# A nanobody against a DUF7344 domain-containing protein

The target was a DUF7344 domain-containing protein: MTAAAAGCIPMEPDDAFEAVANSRRRQTLLSLDRAEGPVAAGDLAVEIAAIEQGIDPSHVTGEQRTRVYIALTQNHLDKLDELGAVNYNDRSKQVAPSDSTSSLAEHVRKLTTDCYEPTEGEQ

The starting nanobody, numbered sequentially along its chain: EVQLVESGGGLVQAGGSLRLSCAASGFTSDDDIMYWYRQAPGKQRVVVASIFDDGYTDYSNSVKGRFTISRDNAKNTVYLQMNSLKPEDTAVYYCARLDISSSGTREHWGQGTQVTVSS

The predicted pose of the binder on its target:
Amino acid sequence: MTAAAAGCIPMEPDDAFEAVANSRRRQTLLSLDRAEGPVAAGDLAVEIAAIEQGIDPSHVTGEQRTRVYIALTQNHLDKLDELGAVNYNDRSKQVAPSDSTSSLAEHVRKLTTDCYEPTEGEQ
Amino acid sequence: EVQLVESGGGLVQAGGSLRLSCAASGFTSDDDIMYWYRQAPGKQRVVVASIFDDGYTDYSNSVKGRFTISRDNAKNTVYLQMNSLKPEDTAVYYCARLDISSSGTREHWGQGTQVTVSS
Repeated sequence: MTAAAAGCIPMEPDDAFEAVANSRRRQTLLSLDRAEGPVAAGDLAVEIAAIEQGIDPSHVTGEQRTRVYIALTQNHLDKLDELGAVNYNDRSKQVAPSDSTSSLAEHVRKLTTDCYEPTEGEQ
Repeated sequence: EVQLVESGGGLVQAGGSLRLSCAASGFTSDDDIMYWYRQAPGKQRVVVASIFDDGYTDYSNSVKGRFTISRDNAKNTVYLQMNSLKPEDTAVYYCARLDISSSGTREHWGQGTQVTVSS
């Protein structure tokens, strides 16, 4: 078995592409990488809702949180865990980095930097 | 069969207080979001307060600082403590439970309890 090089994603390519093919899954990976440790799904829901709405997290409403919280806890976190992109405990609702999280996050940041940017001053 | 039973409504003078209770039974999921809604005559039902299974709460701007949502998981009961009541709080108050499961989400409603605040 070849040891992974720096920046290499220790995942099958199809799994890595599936992990990052959704904006909420990408934001989850970025949040975990910044935190360098476990994050509660409820806190991710607020952070992601704030990003999607372009508002401060303190202004996120319960309705906005509900939409993201359901999507994370019923779909995305289980999918990321199944792919090996994160470690998710669905009883505690805690999400922790896996061996792939940091490299996936690095790739997401590079892709975002290299992609077409919309008009300045817009989100 | 999921059932939600509200209680604690009634007539109260402006400035007074009421505590609503919502007893939930028949559910099989531990994951939920509980809500209090209200519907004034001729108006649409609007959310007043919510409490998540992880303890997160949220309130509409019209009730912040006056109303408090809480839950007792051992009793499967959600409460709405309503203080400093105003005539505009007059409405039918509904308890709702959004069950979260691997097969999707399901919404359940109580029958409602009338709150009337006289000036």

All structures and binding effects here were computed rather than measured, and only experiments could confirm them.

## In and around CDR2

With Asp53→Pro installed in CDR2, the nanobody was predicted to be a far inferior binder to its parent, the starting design. Asp53 had formed a hydrogen bond with the target's Tyr69, and the mutant could not be placed reliably on the target. Proline has no side-chain group to make that bond and also restricts the backbone, so either the missing bond or a distorted loop could have been responsible.

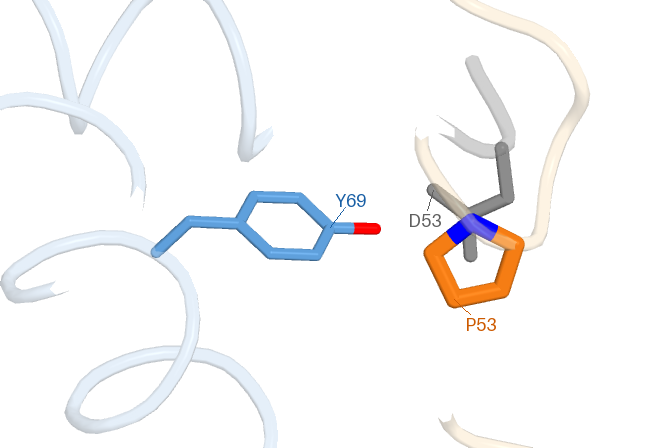
Asp53→Pro beside target Tyr69, with the old side chain in gray, the new one in orange and the target residue in blue. Each close-up shows one of several predicted models, with close polar atoms joined by dashes; the text follows the consensus of the predictions, so the two can differ.

The Tyr56→Gln/Leu98→Val mutant was expected to bind much less avidly than the parent. Tyr56 in CDR2 had lain against the target's Arg65, while Leu98 in CDR3 only grazed target Thr66 and Ile70. No convincing complex emerged for the mutant. Losing an aromatic face beside an arginine seemed the likelier cause, although the two edits could not be separated.

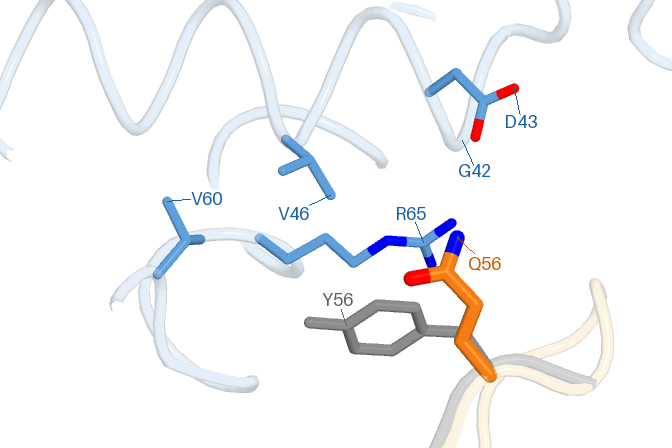
Tyr56→Gln, overlaid on the parent's pose, near target Val46, Val60 and Arg65.

Relative to the parent, Thr57→Ile made the predicted interaction stronger. Neither threonine nor isoleucine held a steady contact with the target from this CDR2 position, so the contacts did not explain the gain. Both are β-branched, and exchanging a hydroxyl for hydrocarbon may have helped settle the segment carrying the binder's Tyr56 and Asp58. This mutant became the parent.

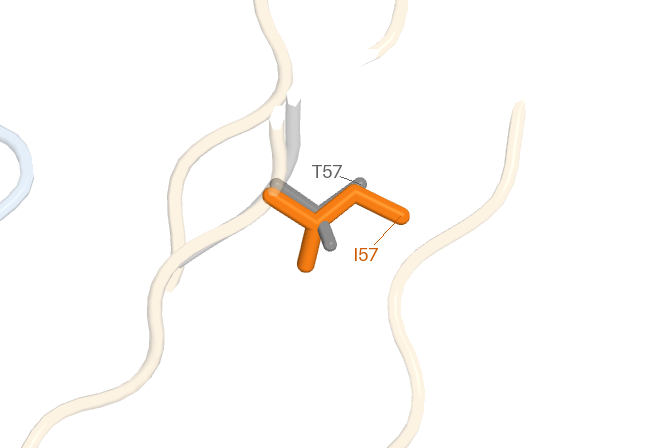
Thr57→Ile, with no target residue close enough to be drawn.

## The CDR3 loop

For Gly104→Ala/Thr105→Asn, computed binding was higher than for the parent. Gly104 had brushed the target's Gln74, and alanine made no consistent contact. Thr105 had rested against target Ile70, whereas asparagine hydrogen-bonded to Gln74, a natural pairing because amides can both donate and accept. The loop's backbone bond to Gln74 also moved from binder Ser101 to Ser102. That suggested a small rearrangement of CDR3, but neither edit could be credited alone. Both were carried forward with Ile57.

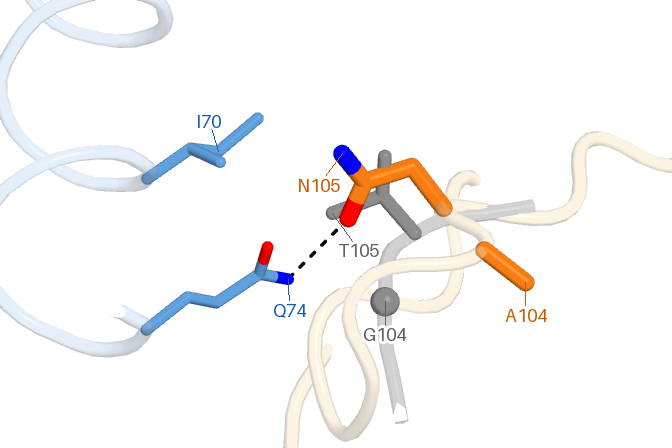
Gly104→Ala/Thr105→Asn with target Ile70 and Gln74.

Modelled in complex with the target, the Ser103→Tyr mutant appeared to be a weaker binder than the new parent. Ser103 had made glancing contact with target Gln74, and the tyrosine found no lasting partner. The large ring thus added nothing steady to the interface, and it may have disturbed a turn better suited to a small polar residue. Serine stayed.

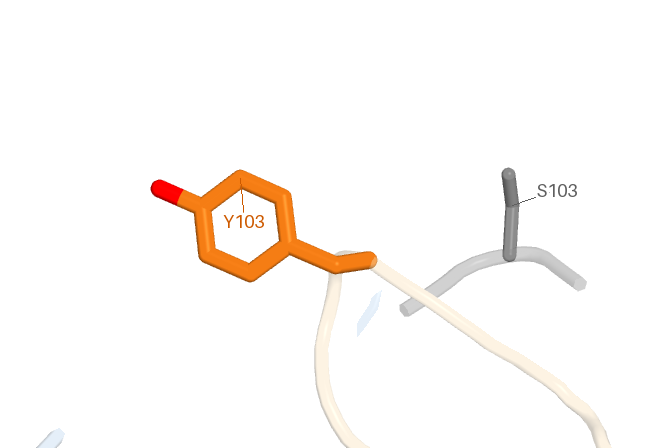
Ser103→Tyr, with the parent overlaid on the mutant's pose and no target residue near enough to be drawn.

## The face opposite target Gly62 to Tyr69

Predicted binding strength for Asp58→Tyr was far lower than for the parent. Asp58, at the end of CDR2, had sat against target Thr61 and Gly62 and hydrogen-bonded to the Gly62 backbone. The mutant had no well-defined binding mode. Gly62 lay near the start of a target helix, where exposed backbone NH groups often welcome a short carboxylate. Tyrosine was probably too long to reproduce that bond and too bulky for so close an approach.

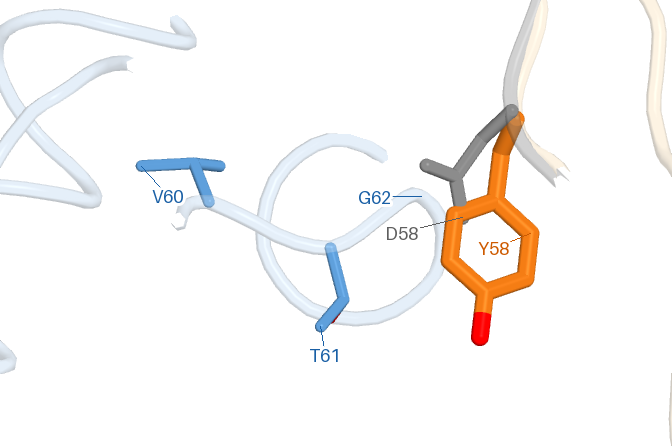
Asp58→Tyr, overlaid on the parent's pose, beside target Val60, Thr61 and Gly62.

With Tyr35→Pro in CDR1, the nanobody was predicted to be a much poorer binder than the parent. Tyr35 had hydrogen-bonded to target Thr66, and the mutant's position on the target was uncertain. Proline removed the hydroxyl and the reach needed for that bond. Because this position normally lies in a β-strand, which tolerates proline badly, damage to the nanobody's own fold was equally plausible.

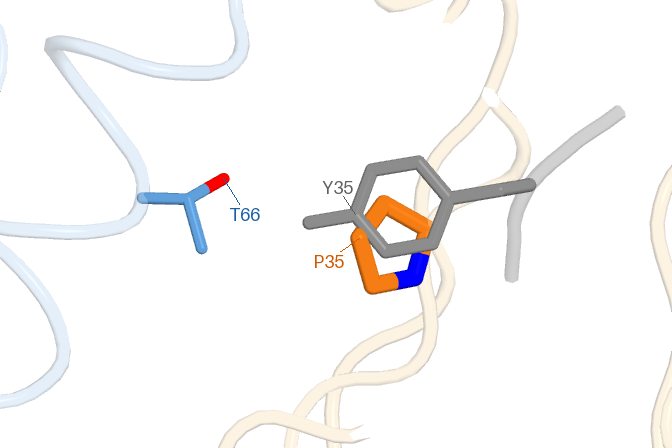
Tyr35→Pro opposite target Thr66.

The Tyr56→Ile mutant was expected to bind far less avidly than the parent. In this parent the tyrosine lay against both Val46 and Arg65 of the target, but with isoleucine no dependable complex was found. Isoleucine is hydrophobic, yet it lacks a flat ring to lay along an arginine. I took this to mean that hydrophobicity alone was insufficient, which also fitted the earlier mutant containing Gln56.

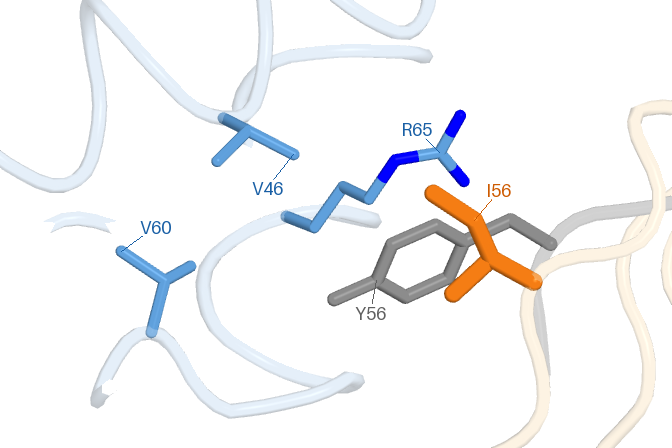
Tyr56→Ile near target Val46, Val60 and Arg65.

Relative to the parent, Asp54→Arg made the modelled interaction much weaker. Asp54 in CDR2 had formed a salt bridge with target Arg65, and the mutant did not settle into a credible orientation. Reversing the charge removed that pairing and presumably added repulsion, since the target's Arg91 and Lys93 were also nearby.

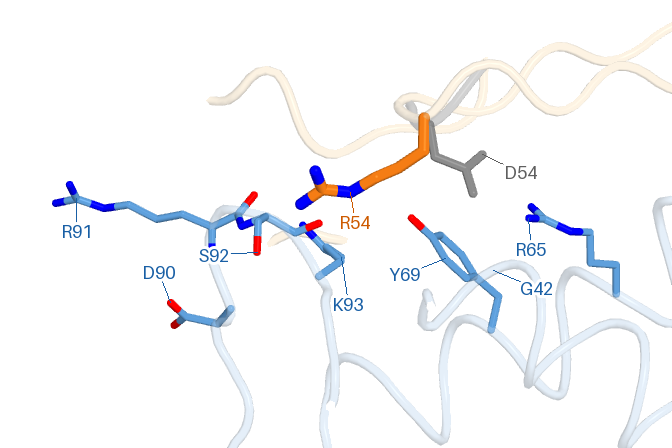
Asp54→Arg, overlaid on the parent's pose, among target Arg65, Tyr69, Arg91 and Lys93.

For Phe52→Thr/Ser101→Gln, computed binding fell far below that of the parent. Phe52 in CDR2 had fitted against Gly62, Arg65, Thr66 and Tyr69 along the target helix, while Ser101 in CDR3 merely skimmed target Gln74. The mutant's placement was too uncertain to assign contacts. A glycine leaves room on a helix surface that a ring can fill and a threonine probably cannot. I therefore suspected position 52, though the glutamine may have contributed.

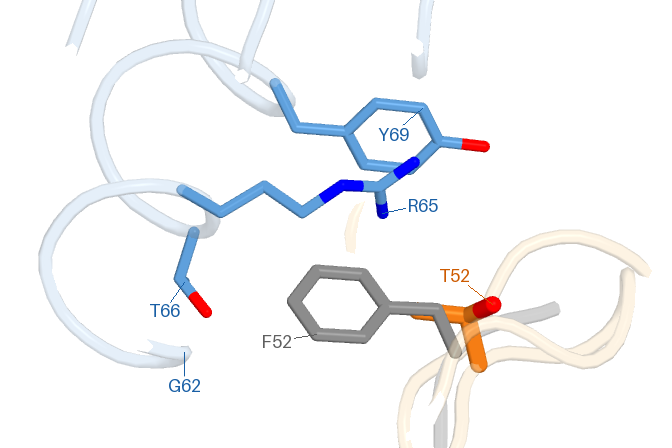
Phe52→Thr, overlaid on the parent's pose, against target Gly62, Arg65, Thr66 and Tyr69.

## CDR3 and CDR2 along the target helix

In the modelled complex, the Leu98→Ile mutant appeared to be a stronger binder than the parent. At the base of CDR3, isoleucine touched target Thr66 and Ile70 only lightly, as leucine had. The new contacts arose elsewhere: binder Tyr35 gained a hydrogen bond to the backbone of target Gly62, and binder Asp53 gained a salt bridge with target Lys93. Moving the side-chain branch closer to the backbone may have let the whole face seat better. This mutant became the parent.

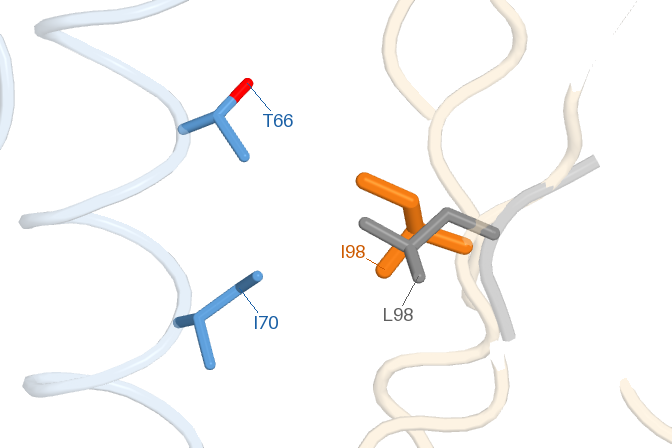
Leu98→Ile near target Thr66 and Ile70.

Predicted binding strength for Asp54→Glu was much lower than for this parent. Aspartate had still been salt-bridged to target Arg65, and the glutamate mutant yielded no trustworthy bound structure. The edit kept the charge and added only a methylene. Taken with the arginine mutant, it suggested that the site needed aspartate's short reach as well as its negative charge, whether to meet Arg65 or to shape the CDR2 turn.

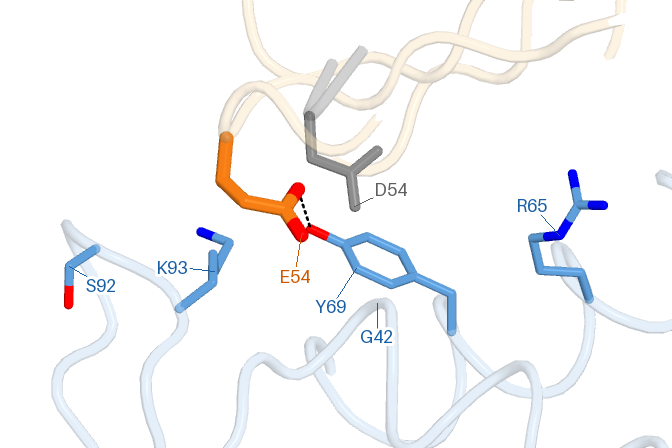
Asp54→Glu near target Arg65, Tyr69 and Lys93.

With Phe52→Asp/Ser101→Asp installed, the nanobody was predicted to be far inferior to the parent. Phe52 had again covered target Gly62, Arg65, Thr66 and Tyr69, with Ser101 just reaching target Gln74, and no clear binding mode survived the edits. Even beside Arg65, a carboxylate would be costly to bury and could hardly replace the ring's surface. Both Phe52 mutants also changed Ser101, however, so the ring's role was not isolated.

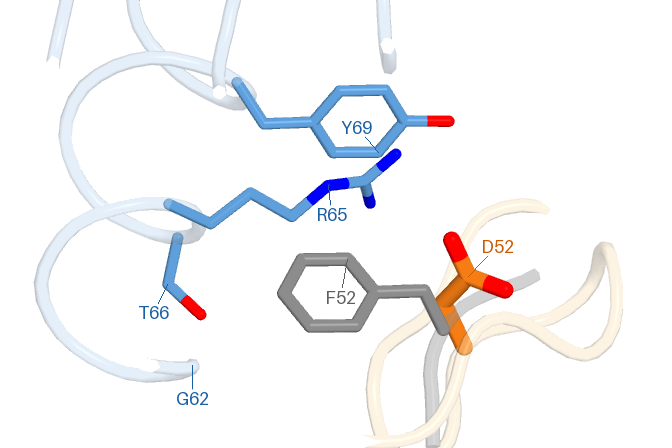
Phe52→Asp, overlaid on the parent's pose, against target Gly62, Arg65, Thr66 and Tyr69.

The Asn105→Leu mutant was expected to bind less avidly than the parent. Asn105 no longer held a steady target contact in this parent, whereas leucine nestled against target Ile70 and Gln74. The backbone of binder Ser103 also gained a hydrogen bond to Gln74, but binder Tyr35 lost its bond to the backbone of target Gly62. The extra CDR3 contact may have come at the expense of the fit elsewhere, although the contacts alone did not settle this. Asparagine was kept.

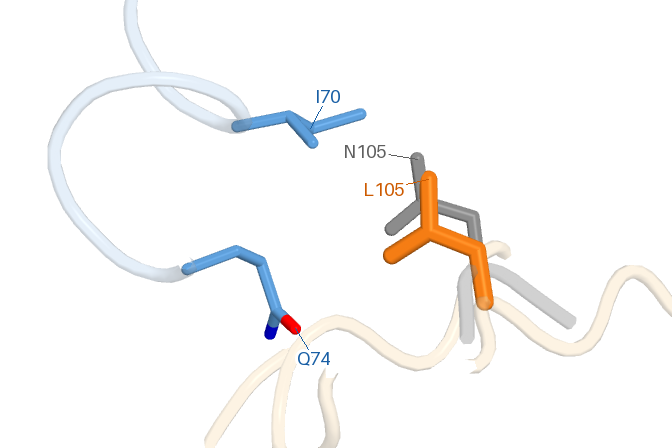
Asn105→Leu beside target Ile70 and Gln74.

Relative to the parent, Tyr56→Asn made the computed interaction far weaker. The ring that had lain against target Val46 and Arg65 was gone, and the mutant could not be positioned with any certainty. A short amide offers little surface to either residue. Alongside the glutamine and isoleucine mutants, this pointed to a need for tyrosine's size and aromatic face.

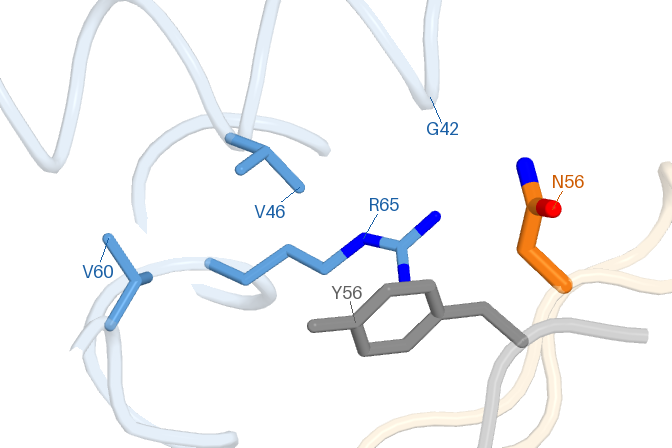
Tyr56→Asn near target Gly42, Val46, Val60 and Arg65.

## The whole interface

The best design carried Thr57→Ile/Leu98→Ile/Gly104→Ala/Thr105→Asn. It was predicted to bind far better than the starting nanobody, and its interface was modelled with confidence.

Its sequence was: EVQLVESGGGLVQAGGSLRLSCAASGFTSDDDIMYWYRQAPGKQRVVVASIFDDGYIDYSNSVKGRFTISRDNAKNTVYLQMNSLKPEDTAVYYCARIDISSSANREHWGQGTQVTVSS

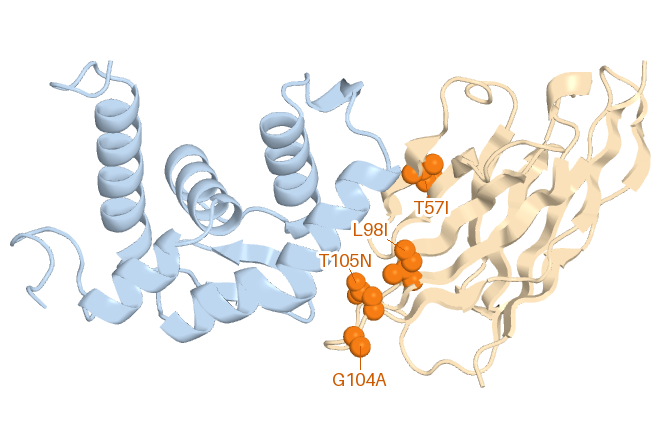
The final complex, with the target in pale blue, the binder in pale orange and the side chains that differ from the start as orange spheres.

The predictions favored a binder that met the target helix with aromatic rings and short acidic side chains, mostly from CDR2. Binder Phe52 covered target Gly62, Arg65, Thr66 and Tyr69, and binder Tyr56 lay against target Val46 and Arg65. Among the binder's aspartates, Asp54 paired with target Arg65, Asp53 engaged target Tyr69 and Lys93, and Asp58 bonded to the target backbone at Gly62. From CDR1, Tyr35 supplied hydrogen bonds to target Gly62 and Thr66. Binder Asp31, Ile33 and Val47 contacted target Lys93, Thr66 and Glu63, respectively, but were never varied.

In CDR3, the hydrophobic Ile100, also unvaried, rested on target Tyr69 and Ile70, while the backbones of Ile100 and Ser102 held target Gln74. The predicted gains came from modest edits beside the main contacts: isoleucine at binder positions 57 and 98, and Ala104 together with Asn105. The predictions disfavored proline at 35 or 53, a longer or positive residue at 54, tyrosine at 58 or 103, leucine at 105, and every mutant that gave up the ring at 52 or 56.